# Shaping a nanobody against D-aminoacyl-tRNA deacylase

The target is D-aminoacyl-tRNA deacylase from Gammaproteobacteria, an enzyme that removes D-amino acids from mischarged tRNAs. The site is mainly a helical surface, bordered by a short strand and loop.

Target sequence: MKALLQRVTSAHVTVDQTMVSSIGSGVLVFLAVLKGDGPDQADWLANKIVRYRIFPSEDRPMDRSLVDIEGDALVVPQFTLAAQTARGNRPDFSQAMAPEEARDLFEYFVTSLRSIHPKVKVGSFQENMQVSLVNDGPVTIFLSREPAPVQE

Starting nanobody: QVKLEESGGGSVQAGGSLRLSCAASGHTAGIAFMGWFRQVPGKEREGVARIFVKRGWTWYADSVRDRFTISQDNAKNTVYLQMNSLKLEDTAIYYCTLLGEESIYSEDYFLVWGQGTQVTVSS

The two are predicted to dock like this:
Amino acid sequence: MKALLQRVTSAHVTVDQTMVSSIGSGVLVFLAVLKGDGPDQADWLANKIVRYRIFPSEDRPMDRSLVDIEGDALVVPQFTLAAQTARGNRPDFSQAMAPEEARDLFEYFVTSLRSIHPKVKVGSFQENMQVSLVNDGPVTIFLSREPAPVQE
Amino acid sequence: QVKLEESGGGSVQAGGSLRLSCAASGHTAGIAFMGWFRQVPGKEREGVARIFVKRGWTWYADSVRDRFTISQDNAKNTVYLQMNSLKLEDTAIYYCTLLGEESIYSEDYFLVWGQGTQVTVSS
């Protein structure tokens, strides 16, 4: 499972010119569910996201977590993070879990995140979205948690 | 309002078994998680087990993973915690918990706690 975090002063999602979600200071989370992902990858990422120290304190520029600042999270489904980019100029998304399978695991991830942090909003699954943000920093962090290889 | 009715606590010797149950009643549409936390006096509450109701996906704390089993009866909005091979360190107050969520796209999610059930393990 892959996540791209952006520290923001604000972010929002628009679908067909209608704002569906908006946050203030916090983190924008682009999430990709990959083939072979399960609840363990979702739980690991959810815990990492809320605890990762990317917010400033009086003494240090990256010293506080999302939980420490009581900040907002906006979770946006972004299957294109699954892109395999090493060969050619046509994106390959074959590692992305099919949308029908991914929906429940995306919901699980959001629910897992809400169980450990109260301020969680969501974009729209399987829709064209316009995502607006003010990156604060800039600070952008890529997180990945892969399932263990299947052993026979 | 959602209410949690807990049962199945009590005293047992080390190595023994207990089965906790928790029934949700009232406005029960949109249950996302049900599960248990436990609290030893003077310590913080810790998660024990939970189930994602829609898919039956389970999570366990490492301390209980091979000994405890969570299961659900969706027709009754009830979850069960089968606790096997109980140890002295499992002595705690066990709180049933429910995370209610009609849709992930709503801001109106809520966490409900039961009154707690004492589990006492003796040598």
């Amino acid at each position: 499972m892959k996540a791209l975090l952006q520290r923001v002063t604000s972010a929002h999602v628009t679908v067909d010119q209608t704002m569906v979600s908006s946050i203030g200071s916090g983190v924008l989370v682009f999430l990709a569910v990959l083939k072979g992902d399960g609840p363990d990858q979702a739980d690991w990422l959810a815990n990492k996201i809320v605890r990762y120290r990317i917010f400033p304190s009086e003494d240090r520029p990256m010293d506080r977590s999302l939980v420490d600042i009581e900040g907002d999270a906006l979770v946006v489904p972004q299957f294109t993070l699954a892109a395999q980019t090493a060969r050619g100029n046509r994106p390959d998304f074959s590692q992305a879990m099919a949308p029908e399978e991914a929906r429940d695991l995306f919901e699980y991830f959001v629910t897992s995140l809400r169980s450990i942090h109260p301020k969680v909003k969501v974009g729209s699954f399987q829709e064209n979205m316009q995502v607006s943000l003010v990156n604060d920093g800039p600070v952008t962090i890529f997180l990945s948690r892969e399932p263990a290889p299947v052993q026979e | 309002q959602v209410k949690l009715e807990e049962s199945g606590g009590g005293s047992v010797q080390a190595g023994g078994s207990l089965r906790l149950s928790c029934a949700a009643s009232g406005h029960t549409a949109g249950i996302a998680f049900m599960g248990w936390f436990r609290q030893v006096p003077g310590k913080e509450r810790e998660g024990v087990a939970r189930i994602f109701v829609k898919r039956g996906w389970t999570w366990y704390a490492d301390s209980v993973r091979d000994r405890f089993t969570i299961s659900q009866d969706n027709a009754k909005n009830t979850v069960y915690l089968q606790m096997n091979s109980l140890k002295l360190e499992d002595t705690a107050i066990y709180y049933c918990t429910l995370l209610g969520e009609e849709s992930i796209y709503s801001e109106d999610y809520f966490l409900v706690w039961g009154q707690g059930t004492q589990v006492t393990v003796s040598s």

Numbering runs sequentially along each chain, not by an antibody convention. Every structure and binding change here is computed, not measured in a laboratory. Each candidate makes replacements in the current lead, initially the starting nanobody, and is compared with it.

## Contacts across the three binding loops

What does S103D do in CDR3?

Predicted affinity stays about level, so the replacement is left behind. Serine and aspartate both only graze target Arg114, and the added negative charge finds no salt bridge.

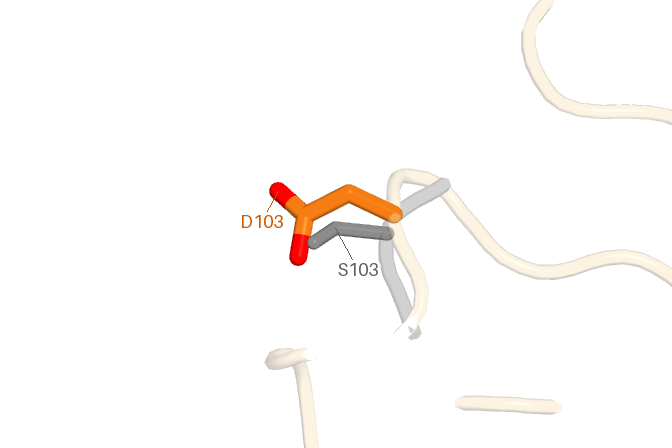
S103D, with no target residue near enough to draw; close-ups show old side chains in gray, new ones in orange and target residues in blue. Dashes in these pictures mark polar contacts in a single prediction; the description keeps to bonds found in a majority of the models.

How does F52I in CDR2 fare alongside I104L in CDR3?

This candidate is expected to be a far weaker binder. In the current lead, binder Phe52 rests on target Tyr108, while binder Ile104 lies against target Phe106, Glu107 and Val110 and hydrogen-bonds through its backbone to Arg114. The candidate has no reliable pose, so neither replacement can be singled out.

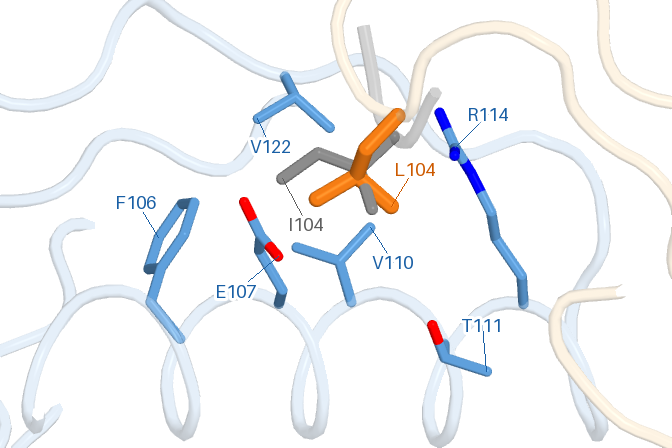
I104L with target Phe106, Glu107, Val110 and Arg114.

What follows from F33T in CDR1?

It is expected to enhance affinity, and the candidate becomes the current lead. The phenylalanine touches target Tyr108, Thr111, Ser112 and Ser115, whereas threonine reaches only Thr111. Binder Trp59 now meets target Asp43, and binder Tyr105 packs against target Phe125. The smaller residue may let its neighbours settle differently, though other contacts disappear and the cause is uncertain.

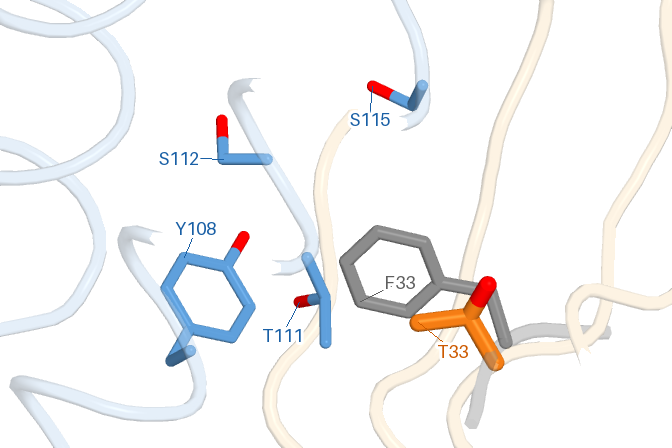
F33T with target Tyr108, Thr111, Ser112 and Ser115.

What happens with A29S, F52N, W57Y and Y109D together?

Predicted affinity falls, and the set is dropped. Binder Asn52 gives up most of the phenylalanine's packing on target Tyr108 and Thr111, and binder Tyr57 misses target Asp104. Binder Asp109 trades a hydrogen bond to the backbone of target Pro118 for a salt bridge with Arg114, while position 29 stays out of contact. Thinner CDR2 packing plausibly outweighs the new charge pair.

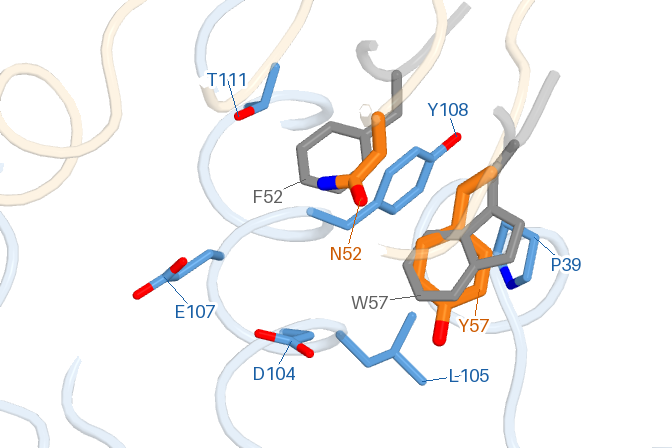
W57Y and F52N with target Pro39, Asp104, Leu105, Tyr108 and Thr111.

What about Y105S in CDR3?

Little change in binding is predicted, and the current lead stands. The tyrosine lies on target Val122 and Phe125, whereas serine has no lasting contact. This ring seems dispensable here, despite looking well placed.

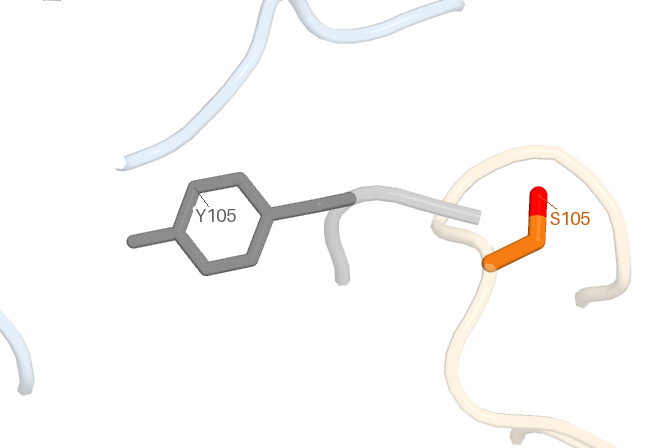
Y105S, with the old binder laid onto the new pose and no target residue near enough to draw.

## CDR2 and the target's acidic residues

How does R50G turn out?

The result is a large predicted loss, so arginine stays. Binder Arg50 forms a salt bridge with target Asp43, hydrogen-bonds to Ser112 and packs against Ser115. Glycine has no side chain to supply any of this, which probably explains the drop.

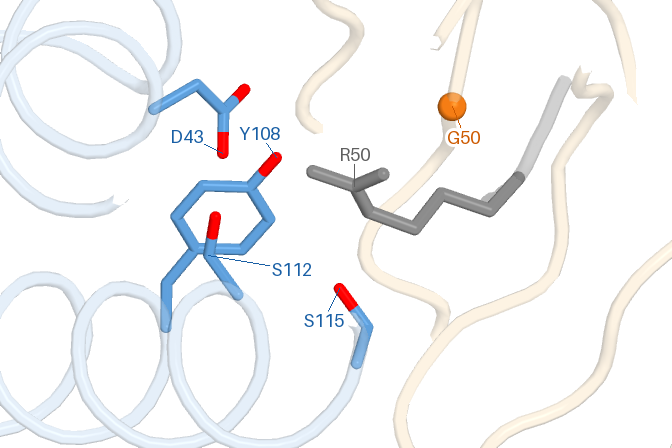
R50G with target Asp43, Tyr108, Ser112 and Ser115.

And R55K?

Affinity is expected to hold roughly steady, and the replacement is not adopted. Lysine repeats arginine's packing and salt bridge with target Asp104, suggesting that either long, positive side chain serves.

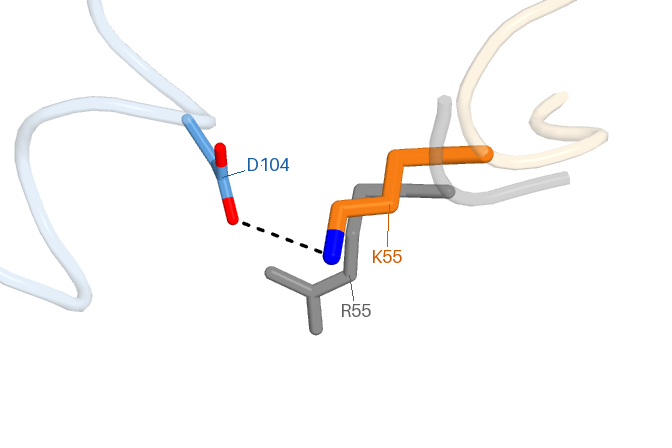
R55K with target Asp104.

What comes of pairing W57Y with Y109A?

The candidate is predicted to bind about as well as the current lead, which stays. Binder Tyr57 retains target Pro39, Leu105 and Tyr108 but loses Asp104, which binder Phe52 picks up, perhaps in compensation. Binder Ala109 still touches target Arg114, without the tyrosine's hydrogen bond to Pro118.

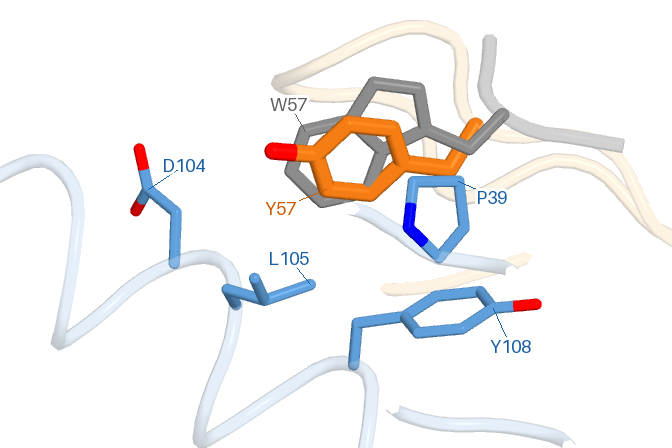
W57Y with target Pro39, Asp104, Leu105 and Tyr108.

Where do F52M and E101R take the design?

They bring a predicted gain, and both enter the current lead. Binder Met52 keeps target Tyr108 and exchanges Thr111 for Asp104. At binder position 101, glutamate's salt bridge with target Arg114 gives way to arginine's bridges with Asp104 and Glu107. Reaching two acids may outweigh the like charge of nearby target Arg103, although neither replacement is tested alone.

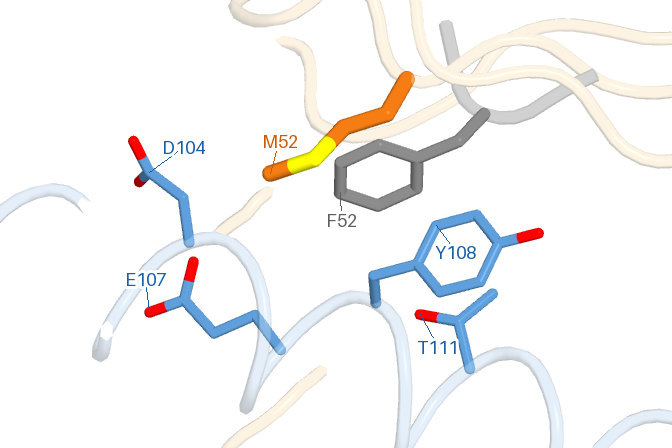
F52M with target Asp104, Glu107, Tyr108 and Thr111.

## CDR3 between helix and strand

What is the effect of I104H with Y105F?

Predicted affinity falls sharply, and both are discarded. Binder Ile104 sits on target Glu107 and Val110 with its backbone bonded to Arg114, but the more polar histidine meets only Arg103. Binder Tyr105 hydrogen-bonds to target Glu107 and packs on Val122 and Phe125, whereas phenylalanine touches Gln126 instead. Binder Glu107 also loses target Lys121, so the loop appears to leave its seat.

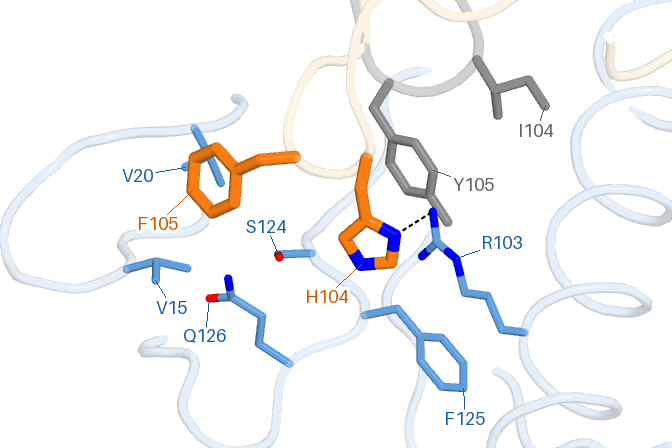
Y105F and I104H with target Arg103, Phe125 and Gln126, the old binder laid onto the new pose.

How do T33N, R101K, E107L and Y109H work out?

The candidate is predicted to bind worse and is set aside. Binder Lys101 bridges only to target Glu107, and binder Asn33, like threonine, just brushes target Thr111. The pose shifts: binder Leu107 abandons target Lys121 for Phe106, Glu107 and Val122, and binder His109 moves from target Arg114 to Glu107. Binder Ile104 loses its hold, so the new contacts seem to displace existing ones.

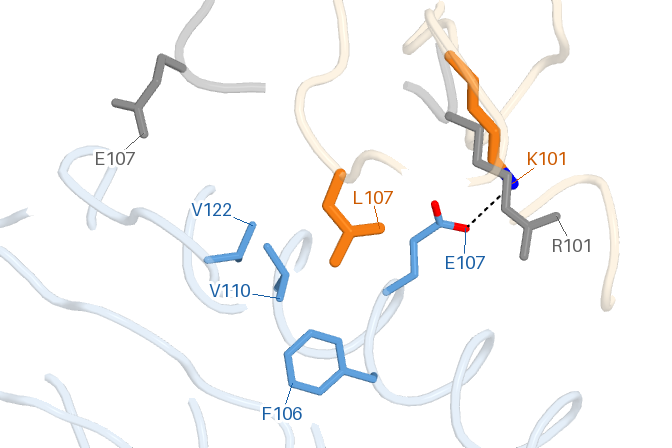
E107L and R101K with target Phe106, Glu107, Val110 and Val122, the old binder laid onto the new pose.

## The surface around target Tyr108

What does W57Y do by itself?

It is expected to reduce affinity greatly, so tryptophan remains. Binder Trp57 spans target Pro39, Asp104, Leu105 and Tyr108, while the tyrosine candidate yields no dependable pose. Tyrosine is tolerated in the earlier pairing with Y109A, so its effect seems to depend on the surrounding sequence, possibly including the residue at binder position 52.

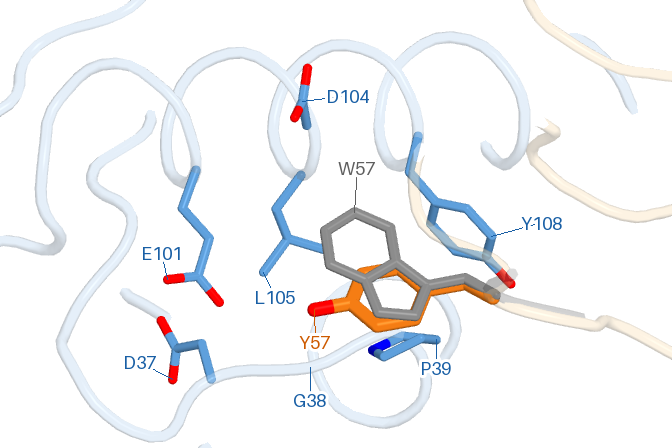
W57Y laid onto the earlier design's pose, with target Pro39, Asp104, Leu105 and Tyr108.

What results from T33F, G100I, E107D and L111D?

This candidate is expected to be a stronger binder and becomes the current lead. Where threonine grazes target Thr111, the restored binder Phe33 covers Glu107, Tyr108 and Thr111, and binder Trp59 gains packing on target Tyr108 and Ser112. Binder Asp107 still touches target Lys121 but loses the salt bridge, and binder positions 100 and 111 make no stable contact. The ring may suit this altered interface better than the starting one, but the gain belongs to the whole set.

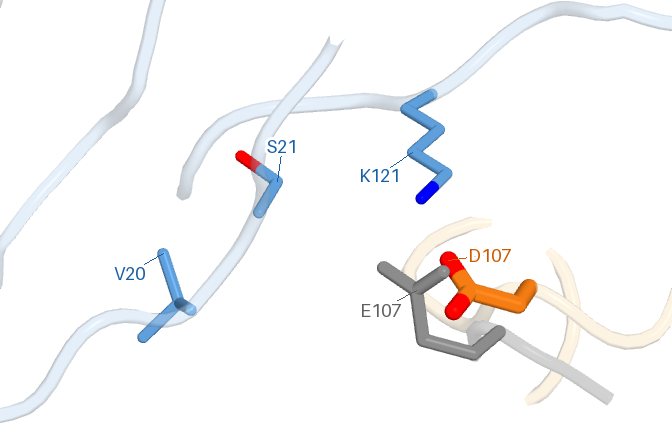
E107D with target Val20, Ser21 and Lys121.

How does the combination M52I, T58W, L99T and S106Q perform?

A large loss is predicted, and none is kept. Binder Ile52 only skims target Asp104, where methionine packs, and binder Trp58 lacks Thr58's backbone hydrogen bond to target Tyr108. Binder Lys54 also loses its salt bridge with target Asp104. Binder Thr99 packs more closely on target Thr111 and binder Gln106 remains marginal, so disturbed CDR2 contacts are the likelier cause.

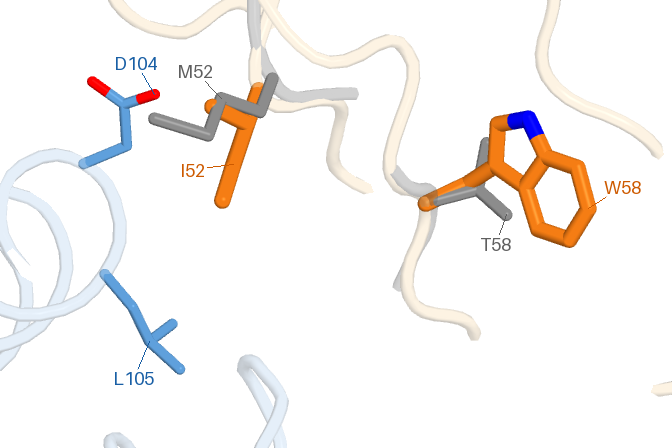
M52I and T58W with target Asp104 and Leu105, the old binder laid onto the new pose.

What does W57L change?

Predicted affinity drops steeply, and the current lead stays. Leucine keeps target Tyr108 but loses Pro39, Asp104 and Leu105. Hydrophobicity alone seems insufficient without the breadth of tryptophan's rings.

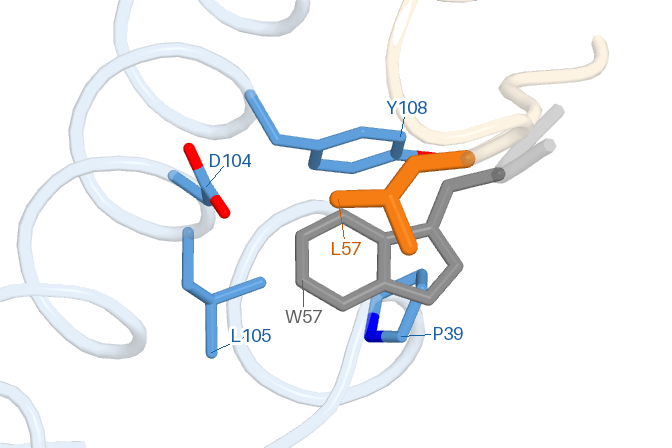
W57L with target Pro39, Asp104, Leu105 and Tyr108.

What about F33I?

The candidate is predicted to bind much worse and is not kept. Isoleucine retains only target Thr111, losing Glu107 and Tyr108, and binder Trp59 loses target Tyr108 and Ser112. The ring probably supports this cluster in the current lead, although the earlier predicted gain with threonine shows that this depends on context.

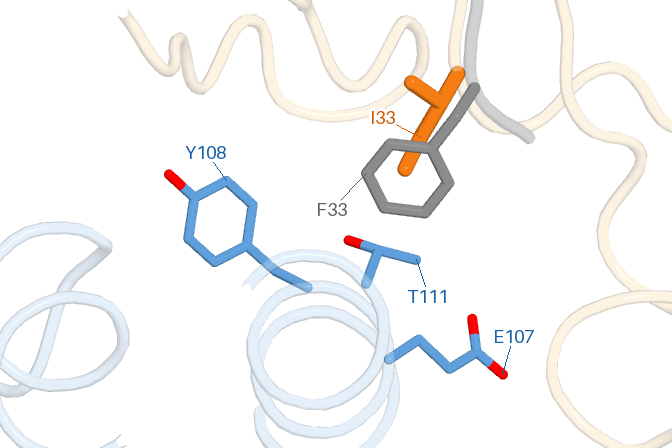
F33I with target Glu107, Tyr108 and Thr111.

## The interface as a whole

The best design carries F52M, G100I, E101R, E107D and L111D, with Phe33 restored. It is expected to bind far more strongly than the starting nanobody, and its interface is modelled with confidence.

Final sequence: QVKLEESGGGSVQAGGSLRLSCAASGHTAGIAFMGWFRQVPGKEREGVARIMVKRGWTWYADSVRDRFTISQDNAKNTVYLQMNSLKLEDTAIYYCTLLIRESIYSDDYFDVWGQGTQVTVSS

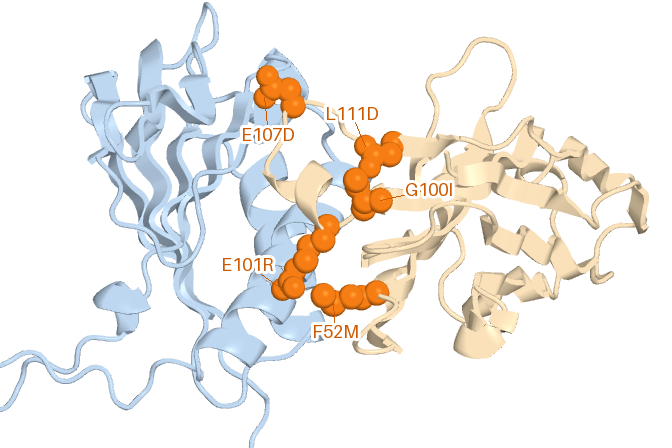
The final complex, with the target pale blue, the binder pale orange and side chains that differ from the start as orange spheres.

The predictions favor broad aromatic packing around target Tyr108, from binder Trp57, Trp59 and, in this setting, Phe33. They also favor long, positive side chains at binder positions 54, 55 and 101, facing target Glu100, Glu101, Asp104 and Glu107. Binder Arg50, now against target Thr111 and Ser115, appears worth keeping, as does hydrophobic Ile104 on target Val110. Position 52 accommodates methionine or phenylalanine, while binder positions 103, 105 and 109 look more forgiving.

The predictions argue against shrinking binder Trp57, stripping the side chain from Arg50 or putting isoleucine at 33 in the final setting. Isoleucine at 52 and replacements of Ile104 also warrant caution, though they appear only in combinations with large predicted losses.